Designing a minibinder against a TIGR04255 family protein

A site built around a β-strand poses two chemical problems at once: its backbone needs hydrogen-bond partners in register, and its mixture of greasy and charged side chains needs a matching surface. This one, on a TIGR04255 family protein from Gammaproteobacteria, also included a neighbouring helix.

Target sequence: MVNKIVAKKASIRFEKLGVSGLKSKLEALQEALRDRFPKSHMPRVQALNIDLTNPNAVQVDQDGAYELHMVSADNVHALKIGNQGFDYSVRNYVPFEEQKEMFLHVVSMVMRAMDVKYVGHISMQNINMLAFDAEGAAANIRENSPFAVTDKGIDEAWQRVGAATRHDYELDDGLIGLVVHSTIAHEGQSFIPQPEWELWQFMGGIPVVQERSLLLTISVAHHQQGKEQRAPQGVSLVNLDLQDVENKFDQIHEHLNRTYGSITKES

Starting binder, 80 residues: SITLLIYAFDEEKNFPFKYSGKADDTDNSEELKQLLRDLVKENAPDMDDKSIDEHVEEFVRKVKEQFKGDYIAILVIDKF

Modelled complex:
């Protein structure tokens, strides 16, 4: 079966770490990961908000926090590591076992270098690019699927240039969250979220849609606790246990694969 | 509101973003200033030109002060 994945991301959050000593911890981590991720830089990253209700105010957060951005020599693997967790991004596709080995390796290095004690949500996302067939349907989507979006207009005079669906699902009282998003994407359009554009540019370029396609994004997250058990502040943290992280990573991958299989025709 | 991400480096980077260069030179970039004016107008179409200019000048002033001596890249995050 031809693989339709154009980007993968795996993420883990941990308790927000203090900024004191953050740079030196990230520098130690940079050295520890250099064998796999030889390209790196460490910008300070800051969000500025322009308050449209106050014409004289630009809200500047305090000094930005350092992030460590790292890229493999072949530009296939990238890391964005900050004081609240990390994202591991893949250009195009690697097999799950390769993604998992890299993800867990980075978790182990981060936990030691940054002295992480608690883990928040763990998530996984695949972006699939599906061609439209001659009849204007996404070739791989099951008939009568709620995620099916056709390329057909109202009649032969009208061309459909936009359509999108977003479906949010929960399992086990919100322990597992699932988002399925599909949209018509046009040639030259980026399918990478704007907050990730610096990392992808550093990773050798921001990819764009090569031809009119249906983008199918499937995201699964493990939130550590269901809603009934969560603290009132809504943040669930558990003691860091590498075997538990691995088990939960396997679990959300299985959910992602079953979801893809239920949406698409045969694998 | 409008959210911008600013990445600051101690050495020159060549990113094809809305602004890439020394923070100290932001007030000389009419392209950046016009982009900011357009963003404010799009998000607050009833705002008068004086108020728009005040937002843009305040932004540039704070960027120069906050990132003096740094090389920066500025990325705009669109609403929705």
């Amino acid at each position: 079966m031809v693989n339709k994945i154009v980007a993968k991301k795996a993420s883990i959050r941990f308790e927000k770490l203090g900024v004191s000593g953050l740079k030196s911890k990230l520098e130690a981590l940079q050295e520890a990961l250099r064998d796999r991720f030889p390209k790196s830089h460490m910008p300070r990253v800051q969000a500025l908000n322009i308050d449209l209700t106050n014409p004289n105010a630009v809200q500047v957060d305090q000094d930005g926090a350092y992030e460590l951005h790292m890229v493999s020599a072949d530009n296939v693997h990238a890391l964005k590591i900050g004081n609240q967790g990390f994202d591991y991004s893949v250009r195009n596709y690697v097999p799950f076992e390769e993604q998992k080995e890299m993800f867990l390796h980075v978790v182990s290095m981060v936990m030691r270098a940054m002295d992480v004690k608690y883990v928040g949500h763990i998530s996984m996302q695949n972006i699939n690019m599906l061609a439209f067939d001659a009849e204007g349907a996404a070739a791989n989507i099951r008939e009568n699927s709620p995620f099916a979006v056709t390329d057909k207009g109202i009649d032969e005079a009208w061309q459909r240039v936009g359509a999108a669906t977003r479906h949010d699902y929960e399992l086990d009282d919100g322990l597992i969250g699932l988002v399925v998003h599909s949209t018509i994407a046009h040639e030259g359009q980026s399918f990478i979220p704007q907050p990730e554009w610096e990392l992808w540019q550093f990773m050798g370029g921001i990819p764009v849609v090569q031809e009119r396609s249906l983008l199918l994004t499937i995201s699964v997250a493990h939130h550590q606790q269901g809603k009934e058990q969560r603290a009132p502040q809504g943040v669930s943290l558990v003691n860091l246990d590498l075997q538990d992280v691995e088990n939960k990573f396997d679990q959300i991958h299985e959910h992602l694969n079953r979801t893809y299989g239920s949406i698409t025709k045969e694998s | 509101s409008i959210t911008l991400l600013i990445y600051a480096f101690d050495e020159e980077k060549n990113f094809p973003f809305k602004y890439s260069g020394k923070a100290d030179d932001t007030d000389n970039s009419e392209e950046l200033k016009q982009l900011l004016r357009d963003l404010v107008k799009e998000n607050a179409p009833d705002m008068d030109d004086k108020s728009i200019d005040e937002h843009v000048e305040e932004f540039v002033r704070k960027v120069k002060e906050q990132f003096k001596g740094d090389y920066i890249a500025i990325l705009v995050i669109d609403k929705f």

All structures and outcomes here were predicted by a model, and none was measured experimentally.

At the start, the binder's first strand paired with the target's strand from Arg44 to Ile50. The binder's third helix lay by target Val58 and Val60, while a loop and its third strand met the target helix from Gln194 to Gln201. Each design was made from the best so far, called the reference, and compared with it.

1. With Pro16Lys/Phe67Tyr/Ile77Tyr, the binder was expected to bind far less tightly. In the reference, loop residue Pro16 touched target Gln201, Phe67 in the third helix rested against target Arg44 and Gln46, and Ile77 in the third strand covered target Gln194 and Pro195. The variant could not be placed reliably, so there were no new contacts to read. A looser loop or crowding by either tyrosine could have been responsible.

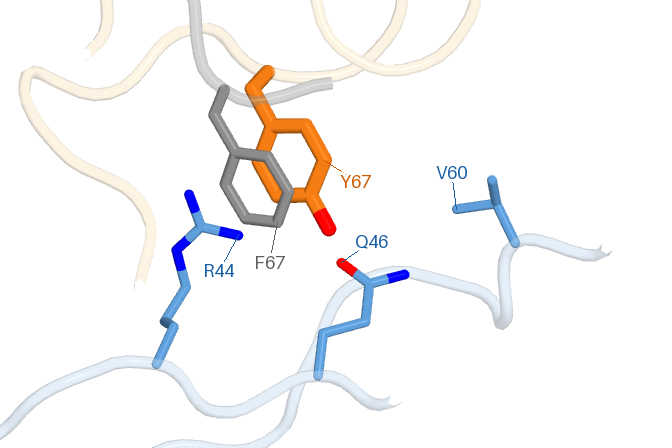
Phe67Tyr laid onto the earlier design's pose near target Arg44, Gln46 and Val60, with the old side chain gray, the new one orange and target residues blue. Each close-up shows one of several predicted models, with close polar atoms joined by dashes; the text follows the consensus of the predictions, so the two can differ.

2. Leu5Ile/His55Phe/Lys62Leu strengthened predicted binding. In the third helix, His55 had hydrogen-bonded to the backbone of target Asp51 and Asn54, whereas Phe55 lay against target Ile50 and Val58. Leu62 kept contact with target Val58 but gave up the lysine's hydrogen bond there and its contact with target Val60. In the first strand, Ile5 kept target Pro195 and lost Ala47. Burying nonpolar surface plausibly outweighed the lost hydrogen bonds, though no single mutation could be credited. This became the reference.

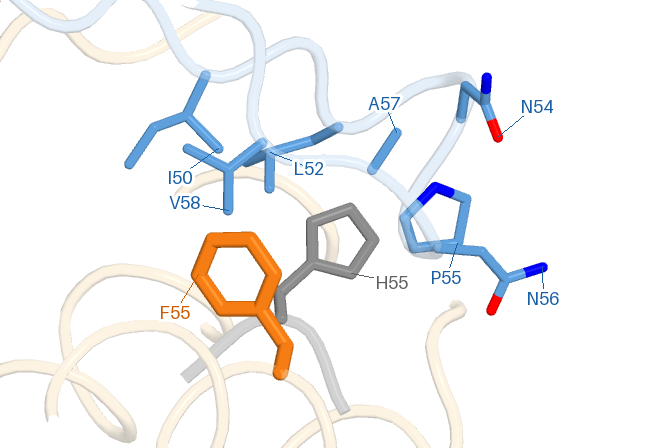
His55Phe beside target Ile50, Leu52, Pro55 and Val58.

3. The Phe9Asn/Phe15Ala/Asp70Lys variant was predicted to bind far less strongly than the reference. Phe9, in the first strand, had covered target His41 and Pro43. In the loops, Phe15 had met target Glu198 and Gln201, and Asp70 had formed a salt bridge with target Arg44. No trustworthy complex emerged, and removing aromatic surface while reversing a charge left several possible causes.

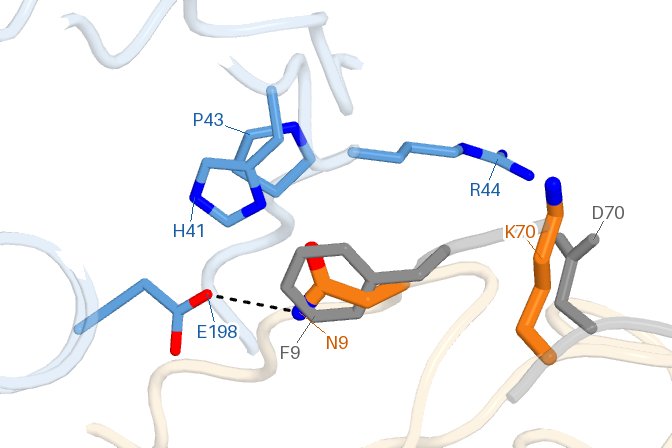
Phe9Asn and Asp70Lys with target His41, Pro43, Arg44 and Glu198.

4. Phe9Met/Phe55Gln/Asp78Glu seemed to hurt binding badly in the prediction. The mutations removed the ring beside target His41 and Pro43, put an amide where Phe55 had met target Ile50 and Val58, and lengthened the loop residue whose backbone hydrogen-bonded to target Gln194. The binder's placement was again uncertain. Glutamine looked a poor partner for those aliphatic side chains, but its effect was not isolated.

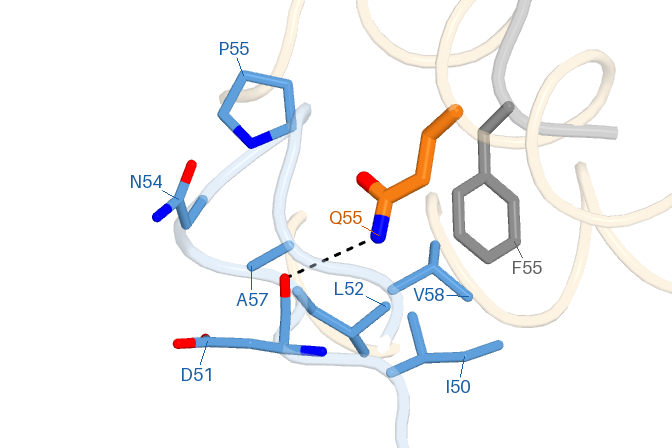
Phe55Gln among target Ile50, Leu52, Pro55 and Val58.

5. The predicted effect of Asp70Lys alone was a large drop in binding. The salt bridge with target Arg44 disappeared, and the lysine found no lasting partner. Although binder Tyr7 gained contact with target Pro43, binder Ile5, Phe17 and Phe59 lost target Pro195, Trp197 and Ile50, respectively. Replacing attraction to the arginine with repulsion probably unsettled the wider interface. This mutation could have accounted for design 3 by itself.

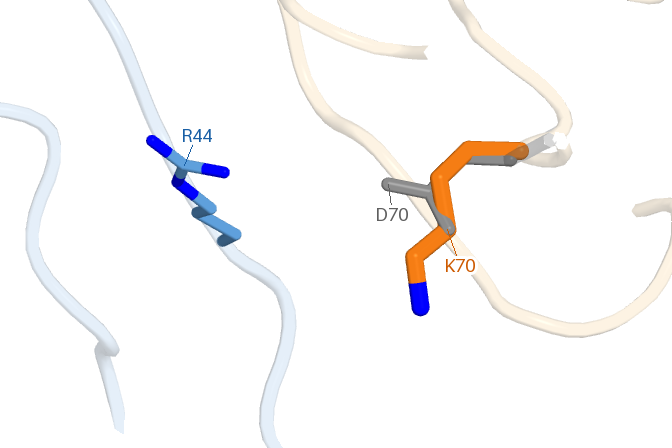
Asp70Lys next to target Arg44.

6. With Ile77Leu, the binder was expected to bind more tightly. Both isomers contacted target Gln194 and Pro195, so the contacts did not explain the gain. Moving the branch one carbon away from the backbone may have given a better fit against the proline ring. Leu77 was carried into the new reference.

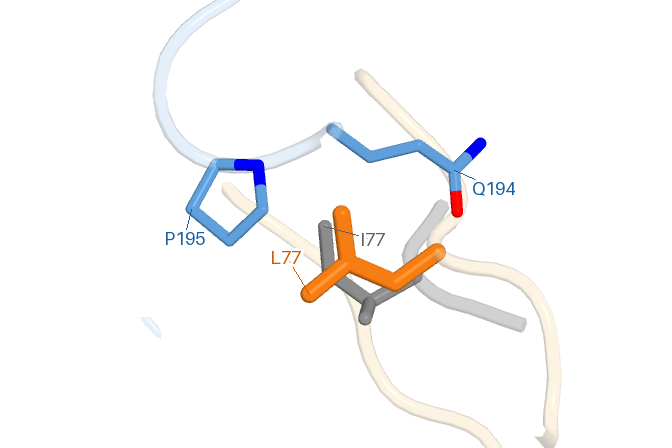
Ile77Leu against target Gln194 and Pro195.

7. Thr3Val/Pro16Ser/Phe17Tyr greatly weakened predicted binding. Thr3, in the first strand, had hydrogen-bonded to target Asn49, while valine, similar in shape but lacking the hydroxyl, only grazed it. Ser16 hardly reached target Gln201, which the proline had contacted, and Tyr17 kept the phenylalanine's contacts with target Trp197 and Glu198. Binder Ile5 also lost target Pro195. The missing hydrogen bond and a more flexible loop were both plausible causes, and new contacts elsewhere did not compensate.

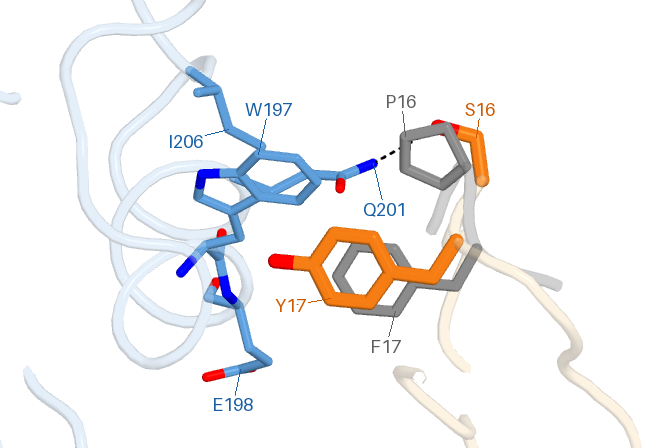
Phe17Tyr and Pro16Ser with target Trp197, Glu198, Gln201 and Ile206.

8. In the model, the Leu4Phe/Tyr7Trp/Leu77Gln variant bound far less strongly than the reference. Phe4 preserved the backbone pairing with target Leu48 and reached target Ile50. Trp7, on the same strand, added target Pro43 to the tyrosine's contacts with target Val45 and Glu198. Gln77 kept target Pro195 but lost Gln194, and binder Ser1 and Lys13 lost contacts with target Asn49 and His41, respectively. Extra contacts evidently did not guarantee a better fit: either the larger rings or the polar residue at 77 may have been costly.

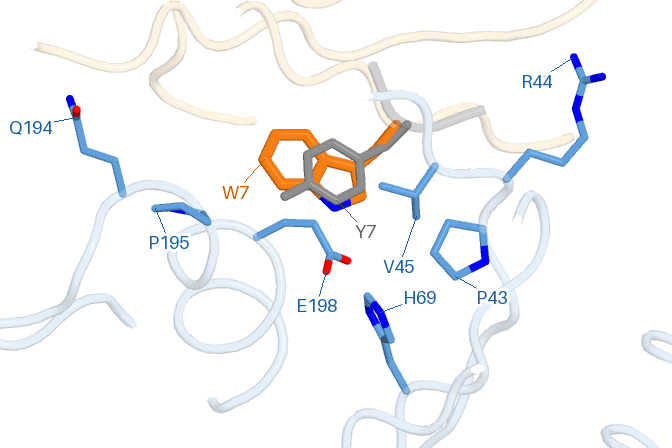
Tyr7Trp surrounded by target Pro43, Val45, His69, Pro195 and Glu198.

9. Thr3Ile/Leu77Met/Asp78Met appeared to do heavy damage to predicted binding. Like valine before it, Ile3 could not supply the hydrogen bond to target Asn49. Met77 retained target Pro195 but not Gln194, and Met78 lost the backbone hydrogen bond and side-by-side contact that Asp78 had with target Gln194. I read this as weaker anchoring at both Asn49 and Gln194 of the target, with the share of each unknown.

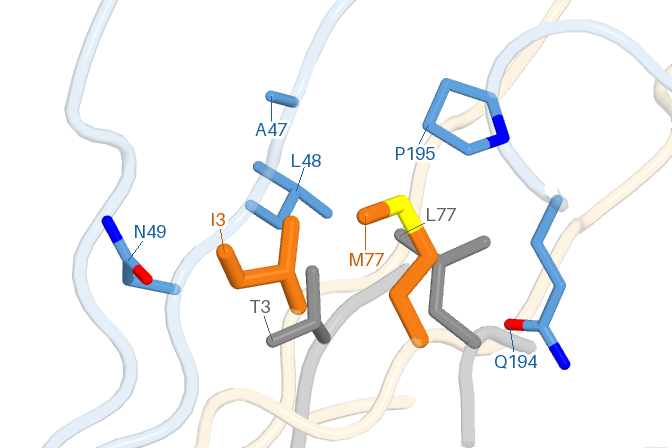
Leu77Met and Thr3Ile with target Ala47, Leu48, Asn49, Gln194 and Pro195.

10. For Ala8Leu/Gln66Met/Asp78Tyr, modelled binding fell far below the reference. Ala8 had paired with the backbone of target Arg44. Gln66, in the third helix, had made a backbone hydrogen bond to that arginine and touched target Val60, while Asp78 had engaged target Gln194. The model gave no dependable arrangement for the variant. Extra bulk at binder position 8 or 78 might have obstructed the fit, but that remained a guess.

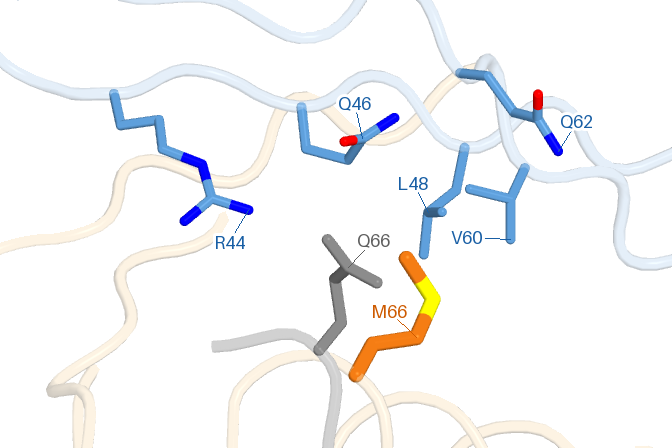
Gln66Met near target Arg44, Gln46, Leu48, Val60 and Gln62.

11. With Leu77Ser, the binder was expected to bind far less tightly. Serine kept neither of the leucine's contacts, with target Gln194 and Pro195. Its neighbours suffered too: binder Leu75 lost target Trp197, and Asp78 lost its backbone hydrogen bond to target Gln194. A new hydrogen bond from binder Tyr7 to the backbone of target Pro195 did not make up for this. The single mutation suggested that nonpolar bulk at 77 seated this whole corner of the interface.

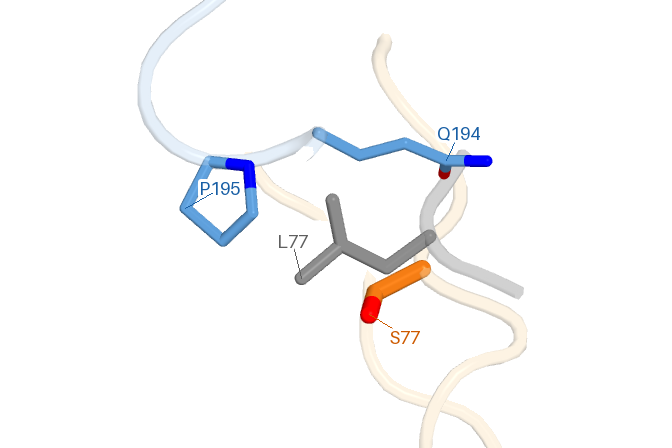
Leu77Ser beside target Gln194 and Pro195.

12. Leu4Val/Met47Trp/Phe55Asn weakened predicted binding, though not drastically. Val4 maintained the pairing with target Leu48. Loop residue Met47 had only brushed target Leu52, whereas Trp47 rested on target Pro55. Asn55 gave up the phenylalanine's contacts with target Ile50, Leu52 and Val58 and scarcely reached target Pro55. Uncovering that hydrophobic patch was a likely cost, consistent with designs 2 and 4, and the tryptophan may have partly offset it.

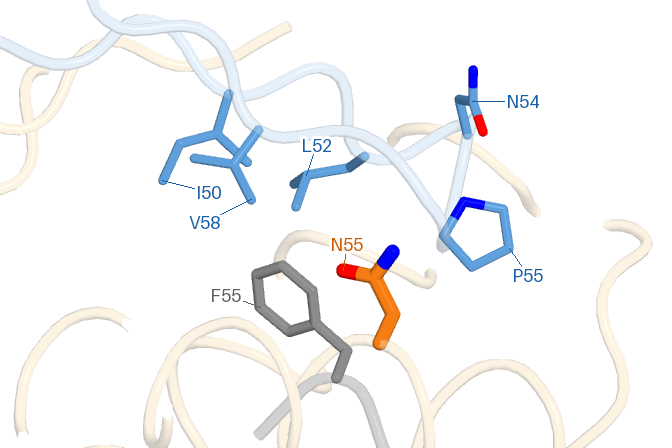
Phe55Asn with target Ile50, Leu52, Asn54, Pro55 and Val58.

13. The Leu4Met/Phe9Tyr/Asp78Thr variant was predicted to bind more strongly than the reference. Met4 kept the backbone pairing and added packing against target Leu48. Tyr9 retained target His41 and Pro43 and also hydrogen-bonded to target Glu198. Thr78 kept the backbone hydrogen bond to target Gln194 and formed another with it. Binder Ile6, Tyr7 and Ala8 gained contacts along the target strand as well. Each mutation seemed to extend an existing interaction, though their contributions could not be separated. All three entered the reference.

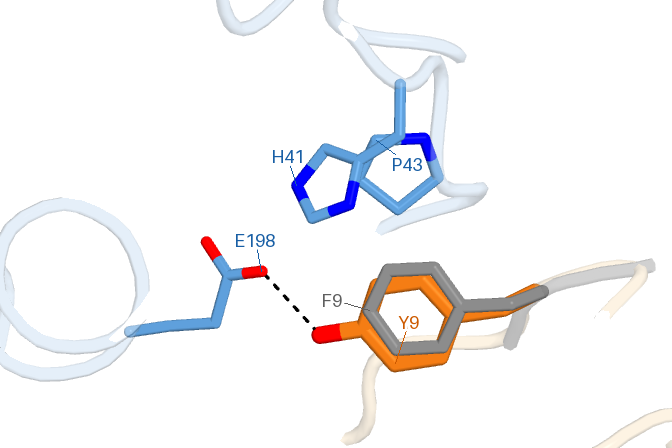
Phe9Tyr with target His41, Pro43 and Glu198.

14. Ile5Leu/Phe15Ala/Gln66Glu seemed very harmful to predicted binding. Leu5 regained target Ala47 alongside Pro195, but Ala15 lost the ring's contacts with target Glu198, Gln201 and Phe202. Gln66 had by now been touching target Val60 and Gln62 and hydrogen-bonding to the backbone of target Asp61, whereas Glu66 made only a backbone hydrogen bond to target Arg44. Lost aromatic cover on the target helix, or a new negative charge near target Asp61 and Asp63, could have explained the drop.

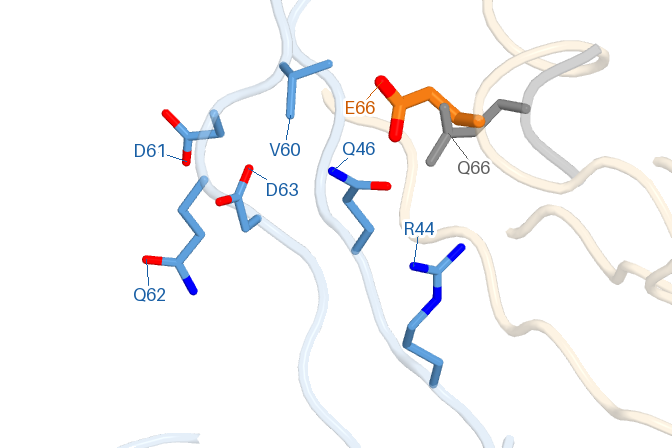
Gln66Glu near target Arg44, Gln46, Val60, Asp61, Gln62 and Asp63.

Design 13 was the best overall, carrying Leu4Met/Leu5Ile/Phe9Tyr/His55Phe/Lys62Leu/Ile77Leu/Asp78Thr. Its interface was modelled with confidence, and it was predicted to bind far better than the starting binder.

Final sequence: SITMIIYAYDEEKNFPFKYSGKADDTDNSEELKQLLRDLVKENAPDMDDKSIDEFVEEFVRLVKEQFKGDYIAILVLTKF

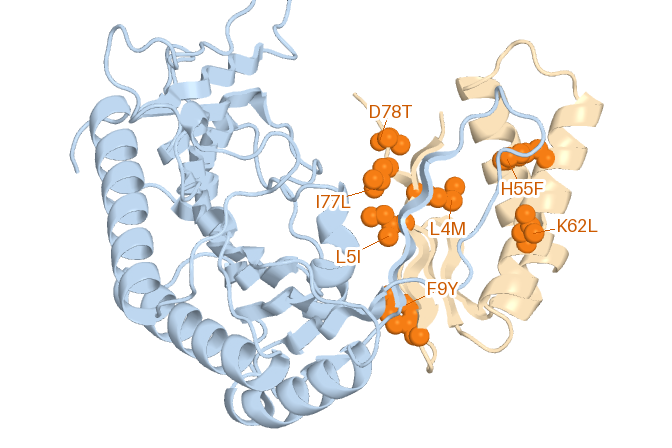
The whole final complex, with the target pale blue, the binder pale orange and side chains that differ from the start as orange spheres.

For this target, the predictions favored a binder strand paired through positions 2, 4, 6 and 8 with target Ile50, Leu48, Gln46 and Arg44. The clearest side-chain preferences, from single mutations, were aspartate at binder 70 opposite target Arg44 and leucine at binder 77 over target Gln194 and Pro195.

Evidence from combined mutations was less direct. On the binder, it favored hydrophobic Phe55 and Leu62 by target Val58, Met4 against target Leu48, and Pro16 flanked by aromatic rings at 15 and 17 along the target helix. It also favored hydroxyls within reach of polar partners: Thr3 for target Asn49, Tyr9 for target Glu198 and Thr78 for target Gln194.

The predictions argued most directly against a positive charge at binder 70 and a small polar residue at 77. More tentatively, they disfavored amides at 55, purely aliphatic residues at 3, loss of the rings at 9 and 15, and long or bulky side chains at 78.